# Nanobody replacements against a CheW-like domain-containing protein

The target is a CheW-like domain-containing protein from Poribacteria bacterium.

Target sequence: MSRRETFLCFSIDDNLLAIPIGSAVKVTRMMAFSPIDSDVEGVMGVVNLHGRTAYLLDISPKLGLPPRDPSPDKIVVFLEEDGVLVGVIADDLKGIFEAEAVDGMAPLSNLIEAFIPGDDMIALLNPKAITGMVKP

Starting nanobody sequence: QVQLQESGGGLVQPGGSLRLSCAASGSVSDFVNTGWYRQAPGKQRELVAAIVISRYTYYADSVKGRFTISRDNAKNTVYLQMNSLKPEDTAVYYCTAREKGESGSYWGQGTQVTVSS

All structures and binding effects described here are predicted by computation, and none has been measured experimentally.

## Step 1: T57->L/G101->H

In the nanobody, numbered sequentially, CDR2 residue T57 grazes target L108, and the backbone of CDR3 residue G101 hydrogen-bonds to target D14. Predicted binding is essentially unchanged, and the starting design remains the current lead.

L57 only brushes target M105, A106, L108 and F115. H101 keeps the backbone bond and adds another hydrogen bond to target D14. Both side chains may be too peripheral for their added contacts to matter.

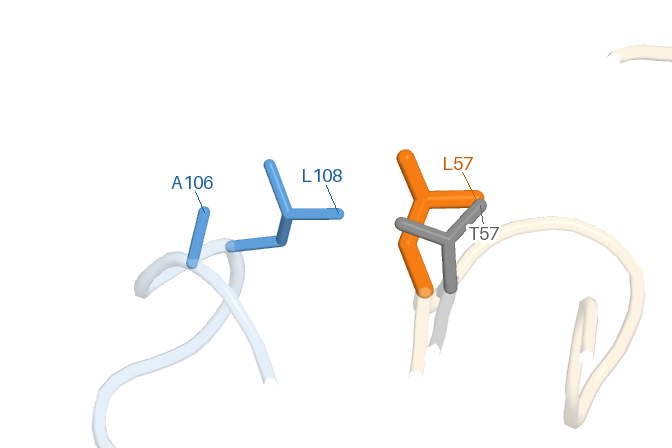
T57->L near target A106 and L108, with the old side chain in gray, the new one in orange and target residues in blue. Throughout, dashed lines are the polar contacts of just the one model drawn; some don't hold up in repeat predictions, and the text doesn't count them.

## Step 2: I53->Y

Binder I53, in CDR2, rests against target N15 and L65. The variant ranks far lower than the current lead and is dropped.

It cannot be placed reliably on the target, so its contacts are unknown. A plausible explanation is that the aromatic ring needs more room than this site offers.

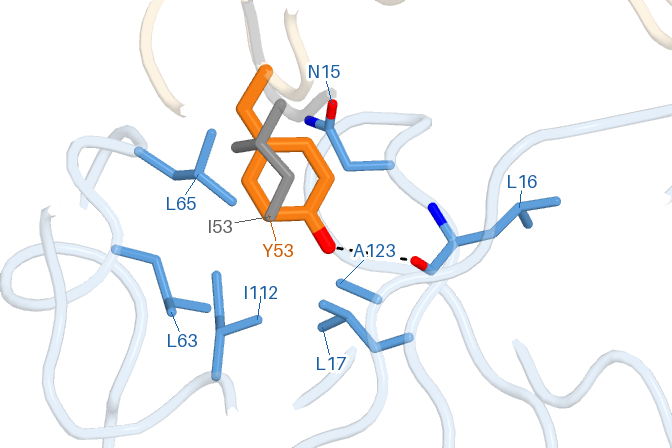
I53->Y among target N15, L17, L63, L65 and I112.

## Step 3: T57->I/S103->T

Binder T57 makes marginal contact with target L108, as does CDR3 residue S103 with target D120. The predicted effect is neutral, and neither replacement is kept.

I57 skims target A106 and L108, while T103 has no persistent partner. Elsewhere, binder Y37 gains contact with target P117, and binder V32 loses target N15. Neither replaced position appears to carry much of the interface.

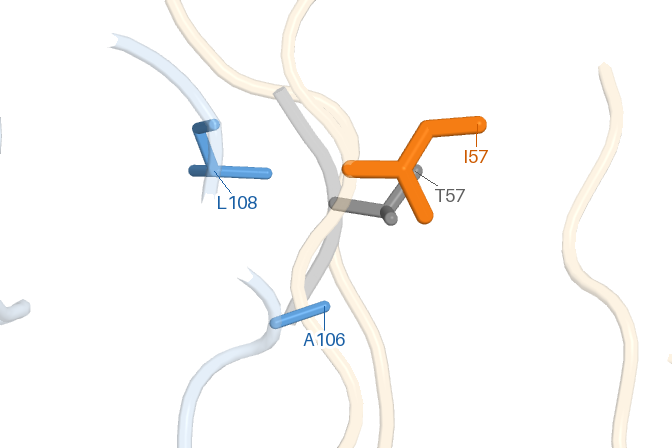
T57->I beside target A106 and L108.

## Step 4: I53->V/S54->E

In CDR2, I53 lies against target N15 and L65, whereas S54 has no lasting contact with the target. Predicted binding is stronger, and this variant becomes the current lead.

The smaller V53 retains both partners, and E54 forms a hydrogen bond to target N15. The glutamate also approaches the negatively charged target D13, a repulsion that the pair apparently outweighs. The new bond or an easier fit at position 53 could explain the gain, but their contributions are not separated.

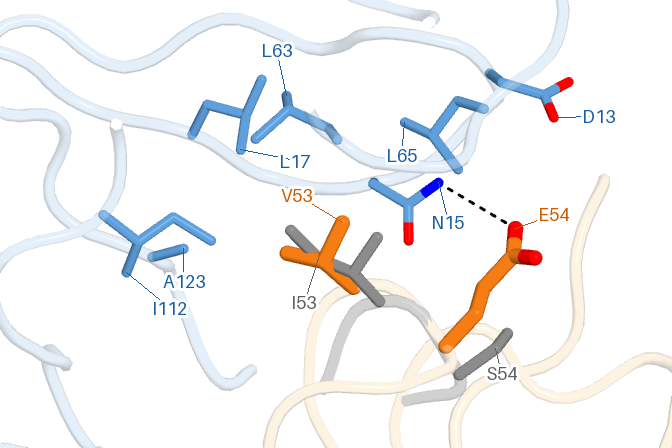
I53->V/S54->E with target D13, N15, L65 and I112.

## Step 5: Y56->F/Y58->H

In the current lead, CDR2 residue Y56 hydrogen-bonds to the backbone of target L63 and contacts target L63, S109 and I112. Binder Y58 lies against target V102, D103, G104 and F115. The double replacement ranks higher and is carried forward.

F56 gives up the hydrogen bond but keeps those neighbours and adds target L108. H58 sits against target M105 and F115. Nearby, binder V52 gains target L108, binder V53 trades target L65 for I112, and binder L47 loses target P117. The hydrogen bond from binder N33 moves from the backbone of target M121 to that of D120. Together, the smaller rings may let CDR2 settle more closely onto this largely hydrophobic surface.

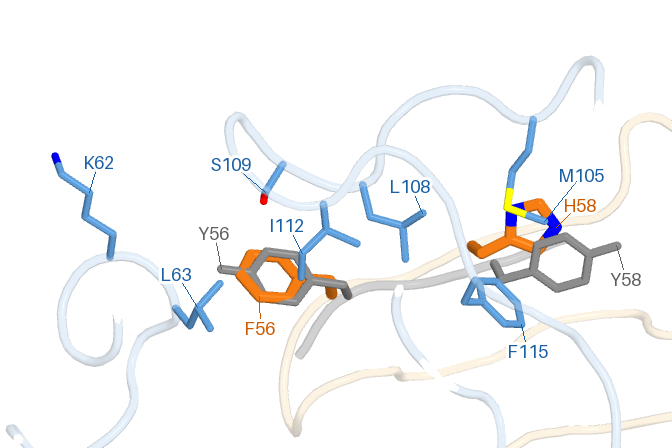
Y56->F/Y58->H with target L63, M105, L108, S109, I112 and F115.

## Step 6: N33->V/F56->Q

CDR1 residue N33 hydrogen-bonds to the backbone of target D120 and touches target M121. Binder F56 covers target L63, L108, S109 and I112. Predicted binding is much weaker, so the current lead stands.

No dependable bound arrangement emerges. Valine has no side-chain hydrogen-bonding group, and glutamine is a polar, flexible substitute for a ring among leucines and isoleucine. Either change, or both, could be responsible.

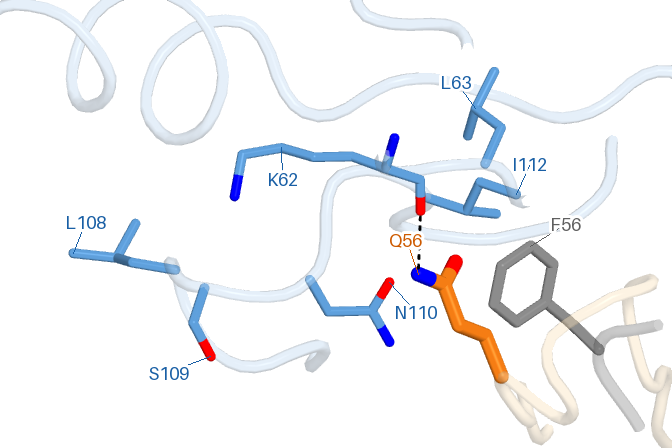
F56->Q with target L63, L108, S109 and I112.

## Step 7: E99->A

Binder E99, in CDR3, makes no sustained contact with the target. The predicted effect is positive, and A99 joins the current lead.

Alanine also lacks a stable partner, so contacts do not explain the gain. One possibility is that removing a negative charge helps a loop that faces the acidic target residues D13, D14, D119 and D120.

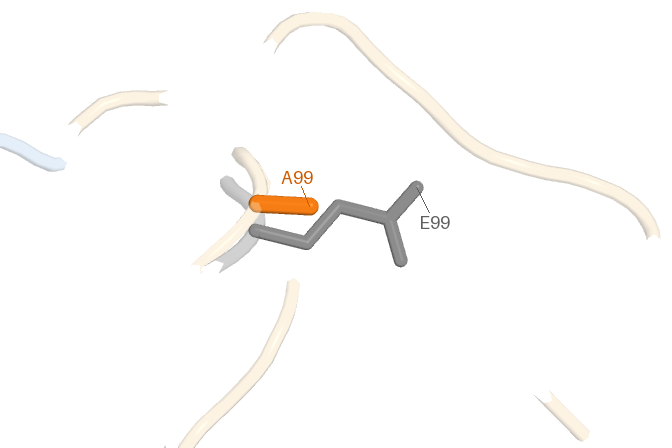
E99->A, with no target residue near enough to be drawn.

## Step 8: N33->Q

Binder N33 lies against target M121 and bonds to the backbone of target D120. With glutamine in its place, predicted binding is sharply reduced, and asparagine is retained.

The modelled complex is too uncertain to assign contacts. Glutamine preserves the amide but adds a methylene group, which suggests that this site depends on a short reach as well as on hydrogen-bonding ability.

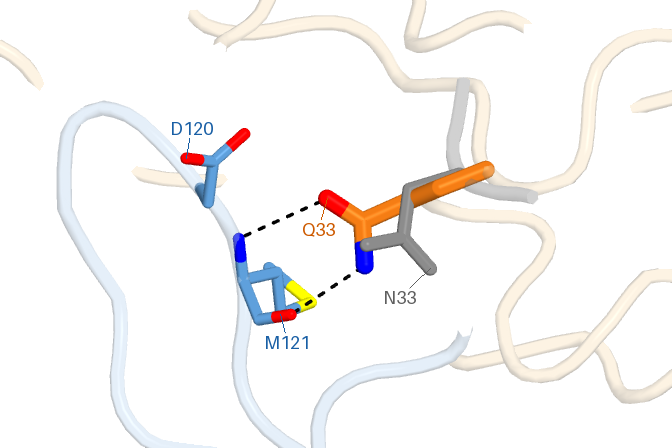
N33->Q next to target D120 and M121.

## Step 9: V52->I

CDR2 residue V52 contacts target L108 and F115. The variant ranks about level with the current lead and is not adopted.

I52 keeps both partners and also reaches target M121 and A123, while binder Y37 loses its contact with target M121. The extra carbon seems to fit, but may only redistribute the hydrophobic packing.

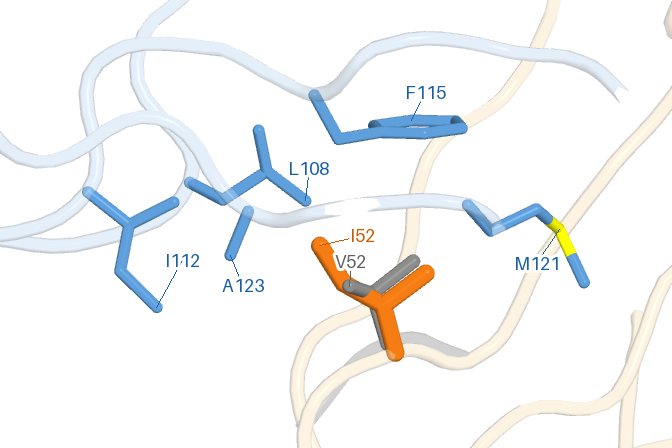
V52->I among target L108, F115, M121 and A123.

## Step 10: T34->E/R98->G

CDR1 residue T34 lightly touches target M121. In CDR3, R98 leans on target L16 and forms a salt bridge with target D120. The predicted effect is strongly negative, and the pair is discarded.

The variant has no reliably predicted position on the target. Glycine removes the side chain that provides both the salt bridge and the packing, while glutamate adds negative charge near an acidic surface and might disturb the nanobody's fold. The loss cannot be assigned to either alone.

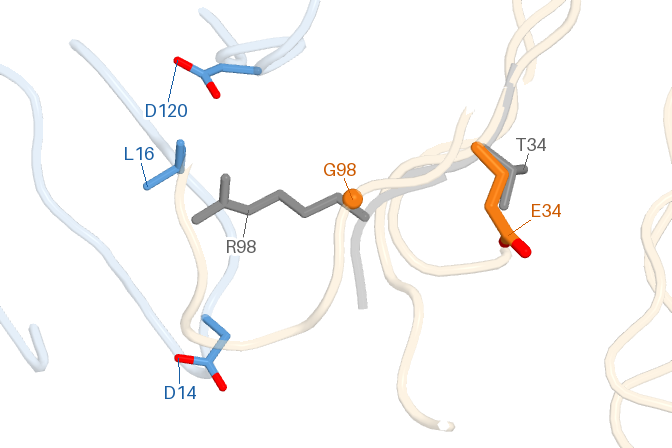
T34->E/R98->G laid onto the earlier design's pose, with target D14, L16 and D120.

## Step 11: G101->R/S105->P

Binder G101 bonds through its backbone to target D14. S105, also in CDR3, contacts target D119 and hydrogen-bonds to its backbone. Predicted binding stays about the same, and the current lead is kept.

R101 preserves the backbone bond without forming a salt bridge. P105 still touches target D119 but lacks the hydrogen bond, and binder Y37 loses target M121. The serine's bond may be dispensable, or the added positive charge may offset its loss.

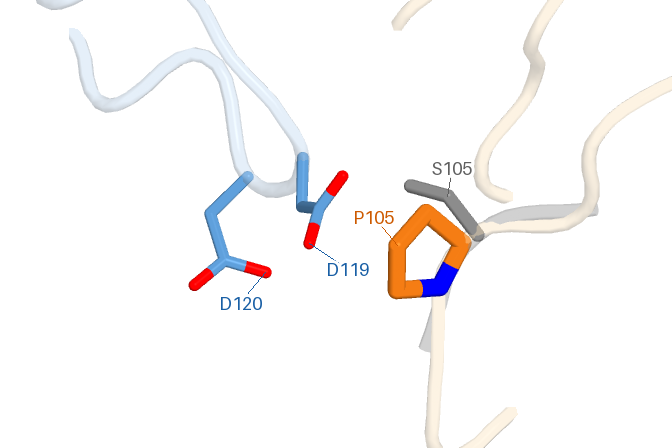
S105->P beside target D119 and D120.

## Step 12: R55->Q

CDR2 residue R55 hydrogen-bonds to the backbones of target L63 and G64 and rests on the latter. This single replacement ranks much lower and is set aside.

Q55 keeps only the bond to target L63. Binder N33 loses its bond to target D120, and binder E54 loses its packing against target N15. Binder V52 shifts from target L108 to M121, while binder V53 gains target L65 and binder S105 bonds to target D120. Arginine's long reach and multiple hydrogen-bond donors probably help hold CDR2 in place, and its charge may suit the acidic target.

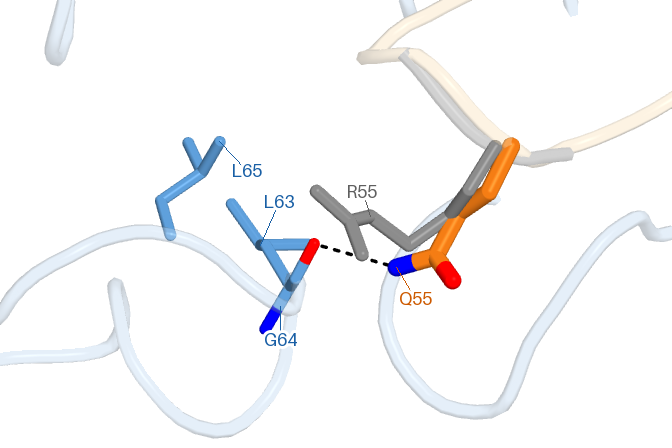
R55->Q with target L63, G64 and L65.

## Step 13: V32->H

Binder V32, in CDR1, sits against target D14 and N15. Histidine makes predicted binding far weaker, so valine stays.

The prediction yields no trustworthy binding geometry. The larger, polar ring may crowd the target's D13–N15 turn, which binder E54, K100 and G101 also engage.

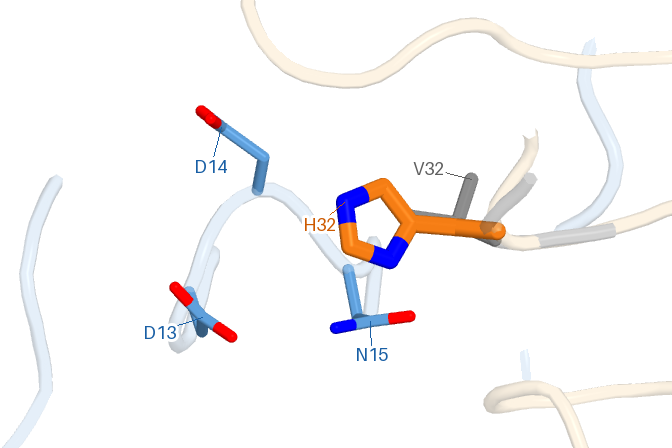
V32->H near target D13, D14 and N15.

## Step 14: R98->K/G101->E

Binder R98 contacts target L16 and pairs with the charge of target D120, while the binder G101 backbone bonds to target D14. Predicted binding is reduced, and neither replacement is carried forward.

K98 only grazes target D120, without the salt bridge or the contact with target L16. E101 keeps the backbone bond, but binder R55 loses its bond to target L63. Positive charge alone seems not to reproduce arginine's geometry, although placing glutamate beside target D14 may also contribute to the decline.

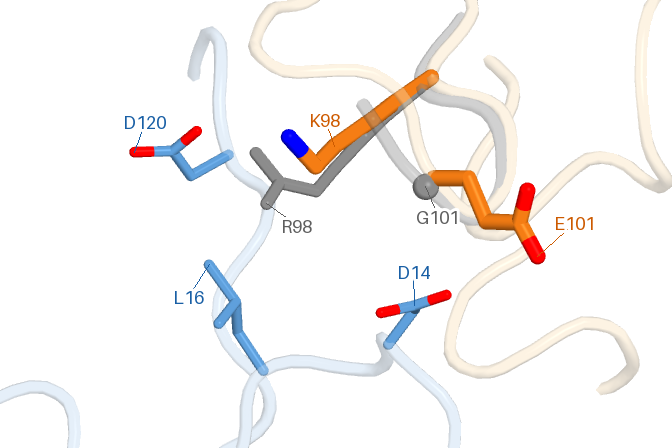
R98->K/G101->E with target D14, L16 and D120.

## Step 15: E54->Y/T57->V

Binder E54 hydrogen-bonds to target N15, contacts target N15 and L65, and lies near target D13. Binder T57 just reaches target L108. The pair has a large negative predicted effect and is not kept.

Y54 touches only target L65, and V57 has no consistent contact. Binder N33 loses its bond to target D120, binder Y37 loses target M121, and binder V52 moves from target L108 to M121. A new salt bridge from framework R45 to target D119 does not compensate, nor does contact between binder V53 and target L65. Because position 57 accepts other aliphatic residues in steps 1 and 3, tyrosine at 54 is the likelier cause, though it is not tested alone.

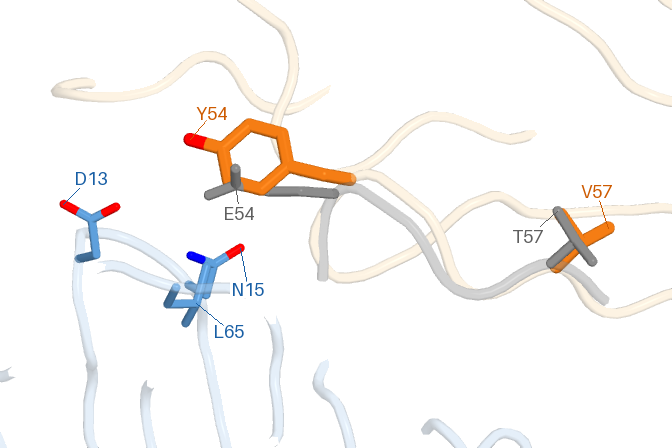
E54->Y/T57->V with target D13, N15 and L65.

## Step 16: F56->Y/H58->F

Binder F56 contacts target L63, L108, S109 and I112, and binder H58 contacts target M105 and F115. The variant ranks far lower, leaving the current lead in place.

Y56 loses target S109 and does not recover its earlier hydrogen bond. F58 leaves target M105 and lies against target G104, I112, A114 and F115. Binder Y37 switches from target M121 to P117, and binder V53 and T96 gain target L65 and M121, respectively. As in steps 12 and 15, binder N33 loses its bond to target D120 and binder V52 loses target L108. The larger rings together may push the nanobody into a less favorable seating.

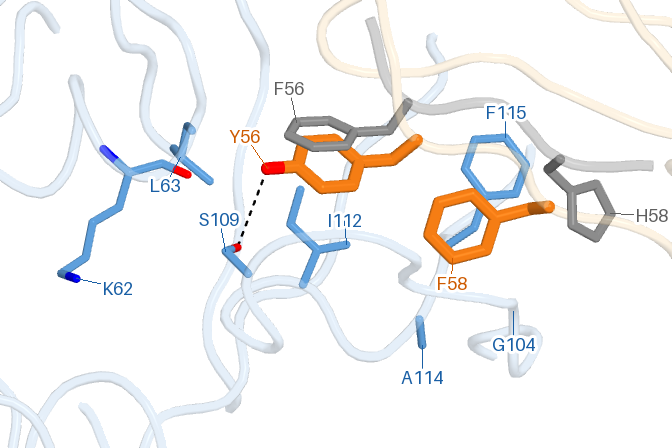
F56->Y/H58->F with target L63, G104, S109, I112, A114 and F115.

## Final design: I53->V/S54->E/Y56->F/Y58->H/E99->A

The best design combines the replacements from steps 4, 5 and 7. Its predicted binding is much stronger than that of the starting nanobody, and its interface is modelled with confidence.

Final sequence: QVQLQESGGGLVQPGGSLRLSCAASGSVSDFVNTGWYRQAPGKQRELVAAIVVERFTHYADSVKGRFTISRDNAKNTVYLQMNSLKPEDTAVYYCTARAKGESGSYWGQGTQVTVSS

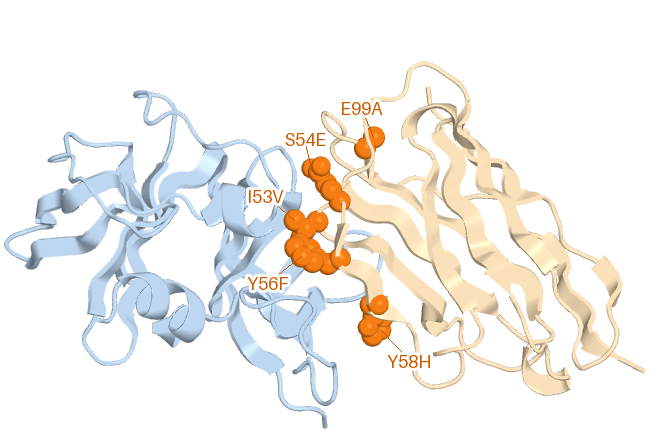
The whole final complex, with the target in pale blue, the binder in pale orange and side chains that differ from the start as orange spheres.

## What the predictions favor for this target

Against the target's hydrophobic surface around L63, M105, L108, I112 and F115, the predictions favor compact CDR2 side chains: valine or isoleucine at 52, valine at 53, and F56 paired with H58. Binder L47, A50 and Y37 extend this packing over target F115 and M121.

They also favor polar side chains of suitable reach. Binder N33 bonds to the backbone of target D120, binder R55 to the backbones of target L63 and G64, and binder E54 to target N15, beside the small binder V32. In CDR3, R98 and K100 form salt bridges with target D120 and D13, respectively, and alanine is preferred to glutamate at 99.

The replacements to avoid are bulky rings at binder 32 or 53 and glutamine at 33 or 55. Pairs that remove R98, E54 or F56 also rank lower. Binder positions 57, 101, 103 and 105 tolerate some variation without predicted benefit, and extra contacts alone do not ensure stronger predicted binding.